The target is PTS sugar transporter subunit IIA from Faecalicoccus pleomorphus.

Target sequence: MEERLSIFIFNHGRFGEELIKSAELITGKIDNIQAFSLLPGMSIEDFYETVKEPVQKKEGKKLILCDLFGGTPCNVAMMISLQQKIDIVCGVNLPMLIDVVLSRGSGKSLDEIVKGALETGQKSVSTPEKIQRG

Starting minibinder: MTELDKRAADLHRKFGVVAEQFKNEPGIKKEIRFMIKVLKDPAKNEEDRKRFKGQIEMLEKYL

The predicted pose of the binder on its target:
Amino acid sequence: MEERLSIFIFNHGRFGEELIKSAELITGKIDNIQAFSLLPGMSIEDFYETVKEPVQKKEGKKLILCDLFGGTPCNVAMMISLQQKIDIVCGVNLPMLIDVVLSRGSGKSLDEIVKGALETGQKSVSTPEKIQRG
Amino acid sequence: MTELDKRAADLHRKFGVVAEQFKNEPGIKKEIRFMIKVLKDPAKNEEDRKRFKGQIEMLEKYL
Repeated sequence: MEERLSIFIFNHGRFGEELIKSAELITGKIDNIQAFSLLPGMSIEDFYETVKEPVQKKEGKKLILCDLFGGTPCNVAMMISLQQKIDIVCGVNLPMLIDVVLSRGSGKSLDEIVKGALETGQKSVSTPEKIQRG
Repeated sequence: MTELDKRAADLHRKFGVVAEQFKNEPGIKKEIRFMIKVLKDPAKNEEDRKRFKGQIEMLEKYL
């Protein structure tokens, strides 16, 4: 059987760890997911060496969710993807992560999961007044 | 064109976007030097260096 999509969160500080905990309040325990934190004092080189092997060791399809386009975590994610088929989505928020977790359990392809993540993440940035108009 | 060549071409565009968008930010040159270092990794064969030559040359323009 196909292995579940591996989810990685590359981020500044402990944002990714806390995002996973927040998502688990809603979804229940999430397996095959890991956050990697760029902490104070870490160089891009330190971060790259921290994430390279854990990501490489996972088999099957992989998705990296990054907090900030142009930031060190995202730049490292792009460098990691040179030798592997890994998709990257930037600007992760709670609704995006929840959508990815539910989508990988529903049999969607990686392309469909990425498209849904982009749509969900973008649509979640709203106000209640605009949601009522739609 | 191989799957790796297609990803390399896509990453070339993405690296260019990062370099141009953030060219005036402090620290961007340090990030660019590390990107070049990874693309030039001497542990890789000569084929990988040729594959990424265009990306390296483009990034070097921002140093």

All structures and outcomes here are computed predictions, and none has been confirmed by experiment.

## Candidate 1: position 3

The first substitution is E to D at position 3, in the binder's first helix, where E3 only grazes target K85. The ranking is essentially unchanged. D3 makes no lasting contact, so side-chain length probably matters little here. The starting design remains the reference, the best so far, on which the next candidate is built.

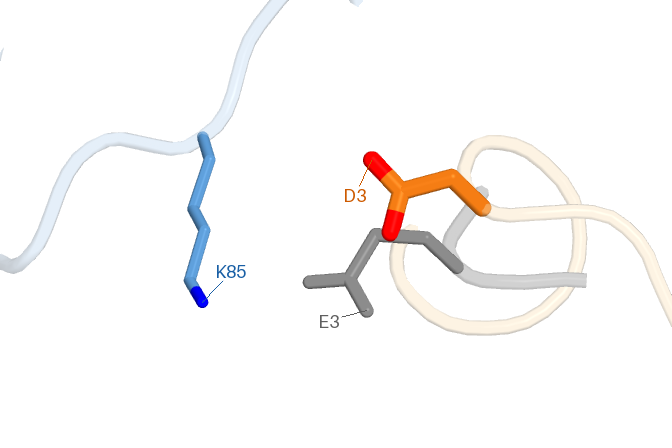
E to D at binder position 3 near target K85, with the old side chain gray, the new one orange and target residues blue. Dashes in these pictures mark polar contacts in a single prediction; the text follows the consensus of the predictions, so the two can differ.

## Candidate 2: position 38

Next is V to W at position 38, in the second helix, where valine rests against target Y48 and M79. This candidate comes out far ahead in the prediction and becomes the reference. W38 keeps those contacts, reaches target L82 and Q83, and hydrogen bonds to Y48. Binder L4 also gains target L82, while binder M35 loses target M79. The indole probably covers a largely hydrophobic surface that valine is too small to span.

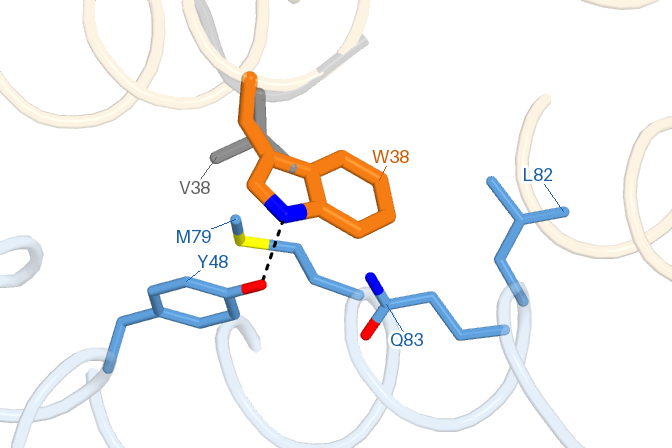
V to W at binder position 38, with target Y48, M79, L82 and Q83.

## Candidate 3: position 39

L to T at position 39 replaces a leucine that just brushes target L82. The design ranks far worse, so L39 stays. T39 has no persistent target contact, and binder M35 regains target M79. These shifts do not explain the drop; perhaps a polar, beta-branched residue unsettles the binder's own helix or core.

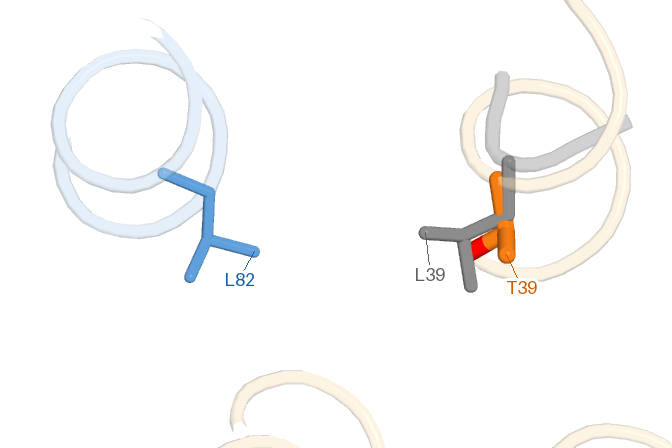
L to T at binder position 39, near target L82.

## Candidate 4: position 7

R to D at position 7 removes an arginine that lies against target L82 and Q84 and hydrogen bonds to the backbone of S81 and L82. Predicted affinity is much lower, and R7 is retained. The binder can no longer be placed reliably. Aspartate is short and cannot donate hydrogen bonds to backbone carbonyls, which may be the cause.

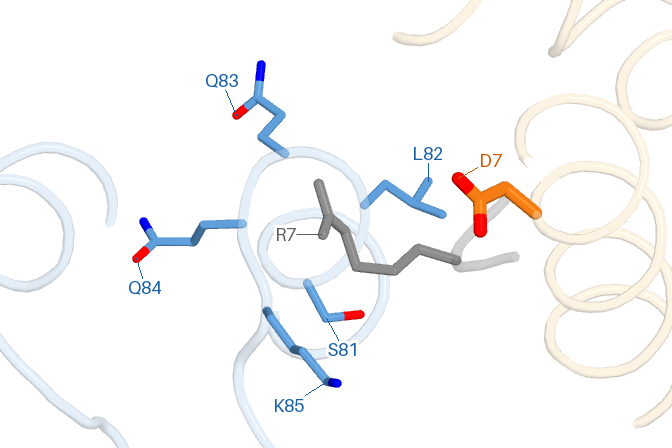
R to D at binder position 7, with target S81 through K85.

## Candidate 5: position 22

This candidate has F to I at position 22, where the ring sits on target loop residues F69 and G70. It falls far behind in the prediction and is dropped. No dependable binding arrangement emerges. A flat ring probably fits an aromatic neighbor and an exposed glycine backbone better than a branched aliphatic chain does.

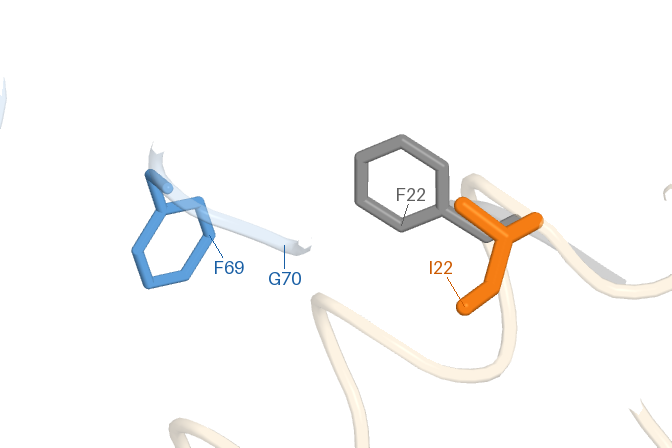
F to I at binder position 22, beside target F69 and G70.

## Candidate 6: position 34

F to I at position 34 changes a residue nestled among target I44, E45, Y48 and M79. The candidate ranks much worse, leaving the reference as it is. Its placement on the target is uncertain. Isoleucine is also hydrophobic, so the site seems to need the ring's breadth and reach as well.

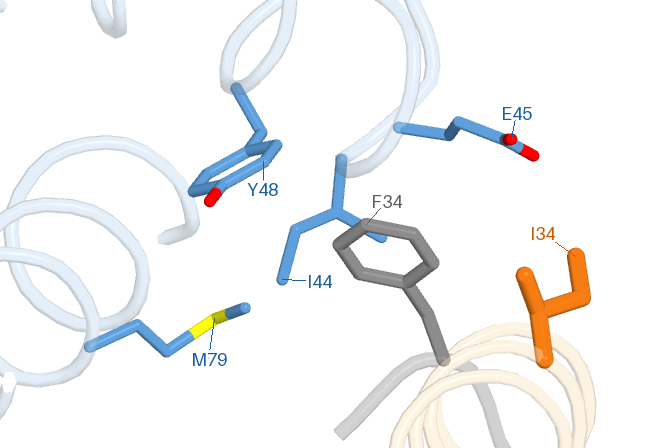
F to I at binder position 34, overlaid on the reference pose, with target I44, E45, Y48 and M79.

## Candidate 7: positions 11, 22 and 34

Here L to M at position 11 joins F to Q at position 22 and F to M at position 34. On the target, the leucine touches M78 and L82, the first ring F69 and G70, and the second the patch around Y48. The combination comes out far behind in the prediction and is discarded. It has no trustworthy docked structure. Losing both rings is a plausible cause, but the effects cannot be separated.

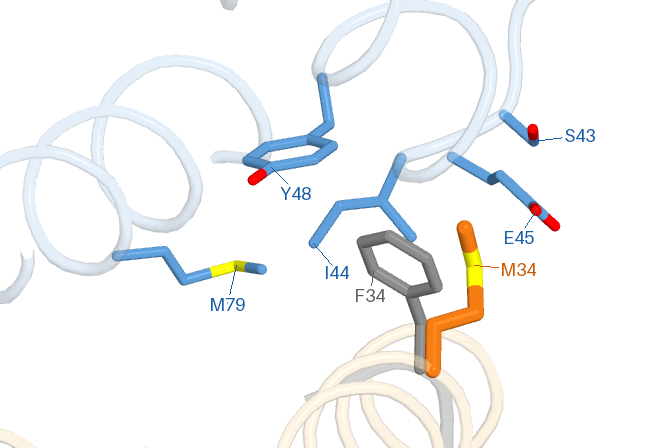
F to M at binder position 34, overlaid on the reference pose, with target S43, I44, E45, Y48 and M79.

## Candidate 8: position 31

E to L at position 31 replaces a glutamate that leans on target I44 and T72 and hydrogen bonds to T72 and N75. Predicted affinity is far lower, so E31 stays. The complex is left poorly defined. Leucine offers nothing to the threonine hydroxyl or asparagine amide, probably leaving them without partners.

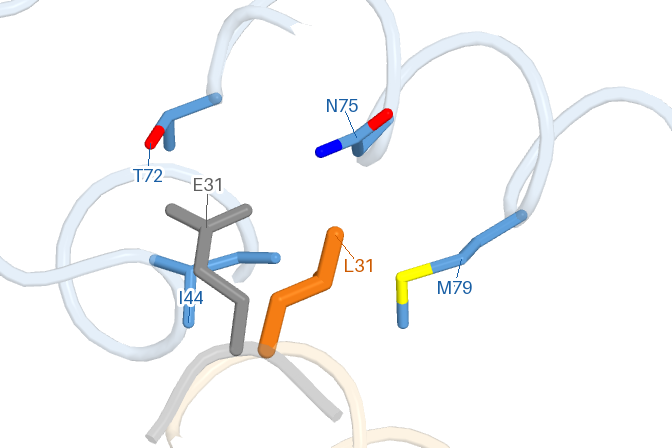
E to L at binder position 31, overlaid on the reference pose, with target I44, T72, N75 and M79.

## Candidate 9: position 31

E to S at position 31 exchanges the same partner of target T72 and N75 for a small polar residue. This too ranks far worse and is set aside. Again the binder finds no convincing position. Serine can hydrogen bond, but it probably lacks the reach and paired oxygens of a carboxylate.

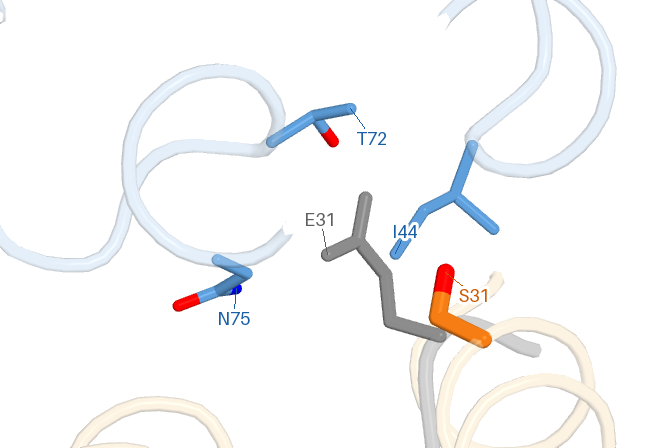
E to S at binder position 31, with target I44, T72 and N75.

## Candidate 10: position 37

K to N at position 37 alters a lysine that forms a salt bridge with target E45. The prediction puts the candidate behind, and K37 is kept. Shorter and uncharged, N37 holds no regular contact with the target. The lost charge pairing may be responsible, though asparagine is also a poorer helix former.

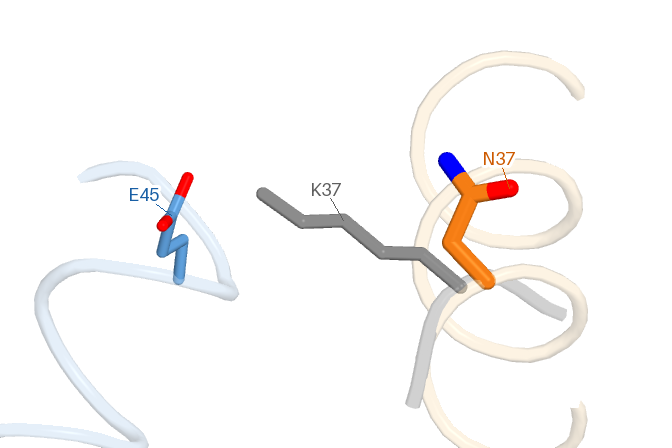
K to N at binder position 37, opposite target E45.

## Candidate 11: position 34

F to N at position 34 returns to the ring that meets target I44, E45, Y48 and M79. Predicted affinity is much lower, and F34 remains. The bound arrangement is too uncertain to read. As with isoleucine, a smaller side chain probably leaves this patch uncovered, and a polar amide suits its greasy parts poorly.

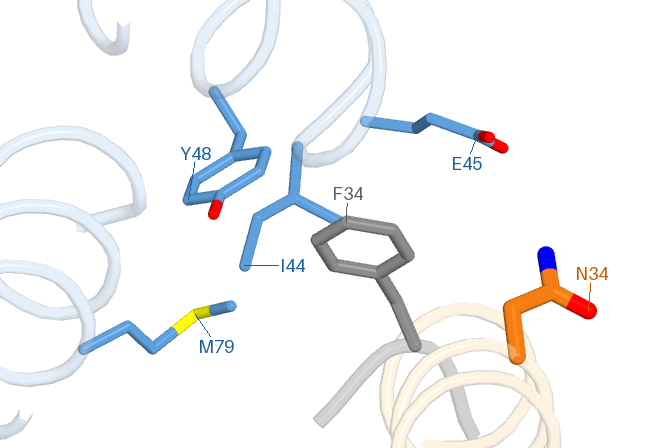
F to N at binder position 34, overlaid on the reference pose, with target I44, E45, Y48 and M79.

## Candidate 12: position 31

E to D at position 31 shortens the acid that contacts target I44, T72 and N75. The design ranks better, and D31 joins W38 in the reference. Aspartate keeps the same packing and the hydrogen bonds to target T72 and N75, so the contacts do not explain the gain. It may present the carboxylate with less flexibility to give up.

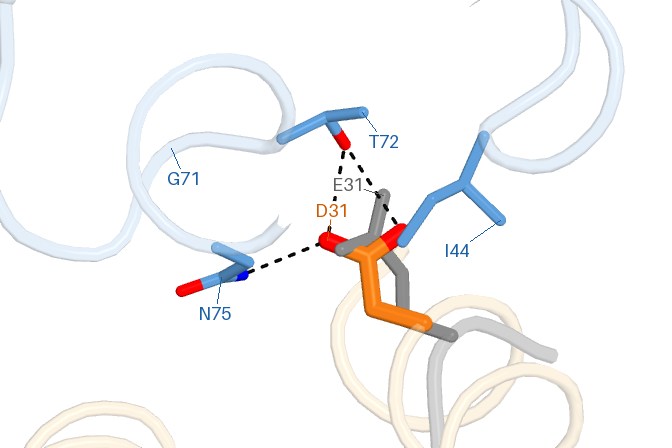
E to D at binder position 31, with target I44, G71, T72 and N75.

## Candidate 13: positions 15, 24 and 42

This candidate combines F to L at position 15, N to G at position 24 and P to I at position 42. Binder F15 touches target M78, while N24, in a loop, and P42, in the second helix, have no consistent target contact. It comes out ahead in the prediction, and all three substitutions are carried forward.

L15 still meets target M78, G24 stays off the target, and I42 skims target L82 and Q83. The salt bridge from binder K37 to target E45 disappears. The contacts offer no clear reason for the gain. Glycine may ease the loop and removing proline may steady the helix, but no single substitution can be credited.

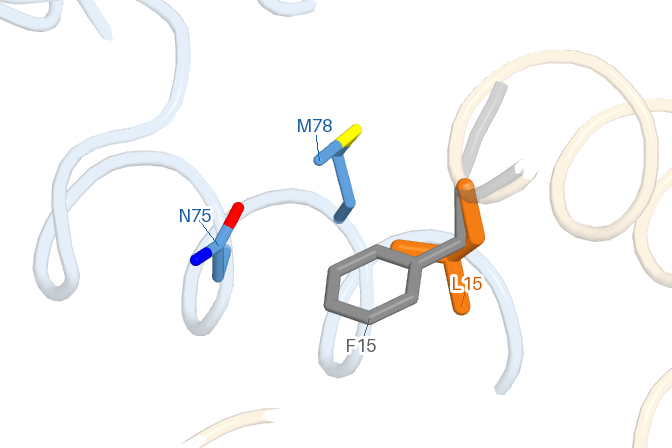
F to L at binder position 15, with target N75 and M78.

## Candidate 14: position 30

K to E at position 30 reverses the charge of a second-helix residue that only glances off target I44. Predicted affinity is about level, and the reference keeps K30. E30 makes the same marginal contact, suggesting that charge counts for little at this edge.

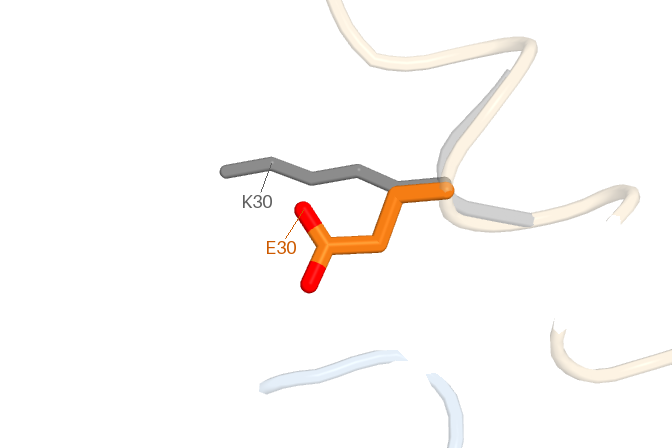
K to E at binder position 30, with no target residue close enough to draw.

## Candidate 15: positions 14, 30 and 31

K to R at position 14 comes with K to E at position 30 and D to E at position 31. Binder K14 lies on target M78, K30 grazes target I44, and D31 hydrogen bonds to target T72 and N75. The set ranks worse and is not adopted.

R14 and E31 keep their predecessors' contacts, and E30 brushes target S43. Binder R7 and I42 gain contacts around target S81 to Q83, while binder Q21 loses target F69. Undoing D31 is a likely contributor, given candidate 12, but R14 is not tested alone.

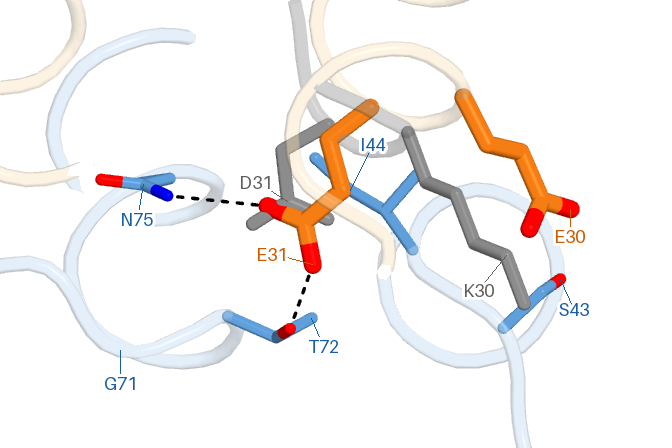
D to E at binder position 31 and K to E at position 30, with target S43, I44, G71, T72 and N75.

## Candidate 16: position 22

F to L at position 22 again replaces the ring over target F69 and G70. The candidate comes out behind in the prediction, so F22 stays. L22 reaches target G70 but not F69, which binder Q21 also loses, although binder M35 gains target N75. Together with the isoleucine result, this suggests that the target loop prefers an aromatic partner.

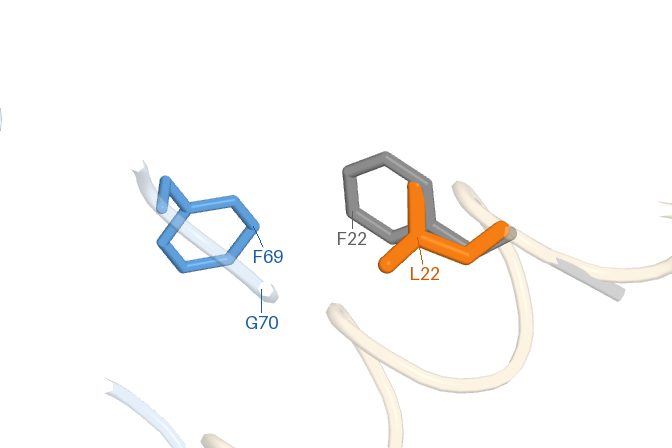
F to L at binder position 22, beside target F69 and G70.

## Candidate 17: position 7

R to L at position 7 changes an arginine that now touches target L82 and Q84 and hydrogen bonds to the L82 backbone. Predicted affinity is lower, and the reference stands. L7 lies against target L82, Q84 and K85 without that bond. Binder V18 also loses target G70, and W38 loses target Q83. Like the aspartate result, this points to a need for a long hydrogen bond donor.

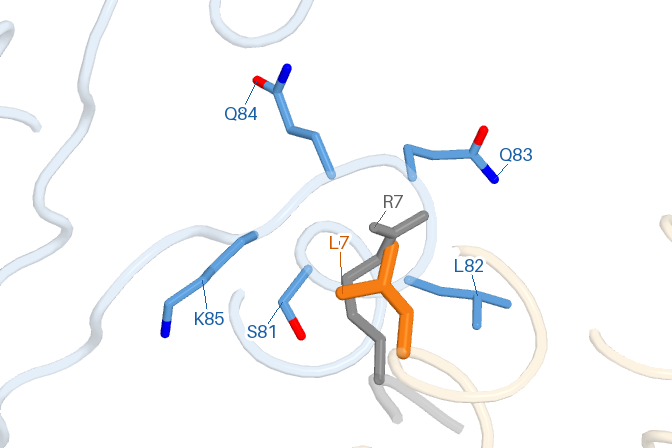
R to L at binder position 7, with target S81 through K85.

## Candidate 18: position 8

A to P at position 8 affects a first-helix alanine in faint contact with target L82. The design ranks far worse, and A8 is retained. No reliable complex is predicted. Proline lacks a backbone NH and probably distorts the helix that presents binder R7 and L11.

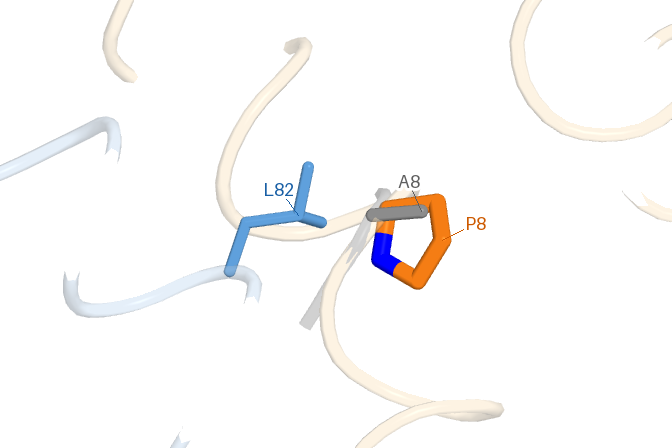
A to P at binder position 8, near target L82.

## Candidate 19: positions 11, 31 and 38

The substitutions are L to F at position 11, D to M at position 31 and W to Y at position 38. Binder L11 touches target M78 and L82, D31 bonds to target T72 and N75, and W38 spans target Y48, M79, L82 and Q83. Predicted affinity is far lower, and none is kept.

F11 adds target M79. M31 touches target I44 and N75 without hydrogen bonding. Y38 gives up target L82 and the bond to Y48, bonding instead to Q83 and the M79 backbone. Binder L4, L15 and Q21 lose contacts, while M35 and I42 gain some. The missing carboxylate is a likely factor, given candidates 8 and 9, though the other substitutions may contribute.

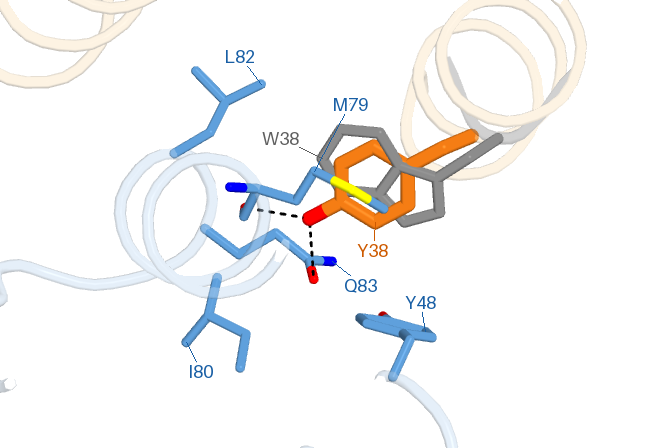
W to Y at binder position 38, with target Y48, M79, I80, L82 and Q83.

## The final design

The best design overall is candidate 13, which ranks far better than the start and carries the new residues L15, G24, D31, W38 and I42. Its interface is confidently predicted.

Final sequence: MTELDKRAADLHRKLGVVAEQFKGEPGIKKDIRFMIKWLKDIAKNEEDRKRFKGQIEMLEKYL

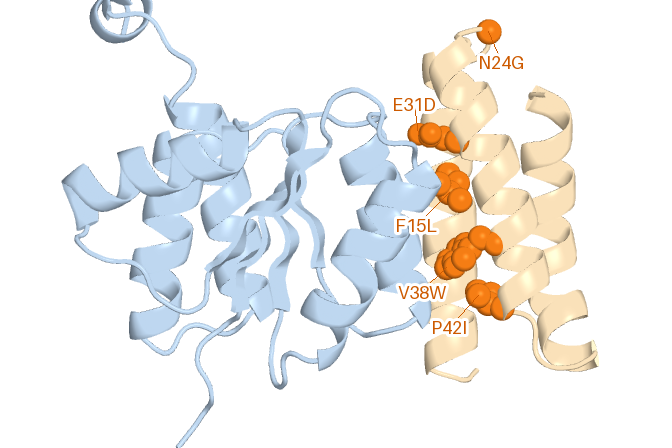
The final complex, with the target pale blue, the binder pale orange and side chains that differ from the start as orange spheres.

## What the predictions favor

The predictions favor broad aromatic side chains against the target's I44, Y48, M79 and L82 surface: phenylalanine at binder position 34 and tryptophan at 38. Another phenylalanine, at 22, suits target F69 and G70, supported by binder V17, V18 and Q21. Binder L4, L11, K14, L15, M35 and F52 complete the packing over target M78, M79 and L82, though none is tested alone.

Among polar contacts, they favor a carboxylate at binder position 31 for target T72 and N75, with aspartate ahead of glutamate, and arginine at 7 for the target backbone at L82. Lysine is preferred to asparagine at 37, although its salt bridge is absent from the final model.

They disfavor smaller, nonaromatic residues at binder positions 22 and 34, loss of the acid at 31, proline at 8 and threonine at 39. The last two positions hardly meet the target, suggesting that the helices behind the interface need preserving along with the contacts themselves.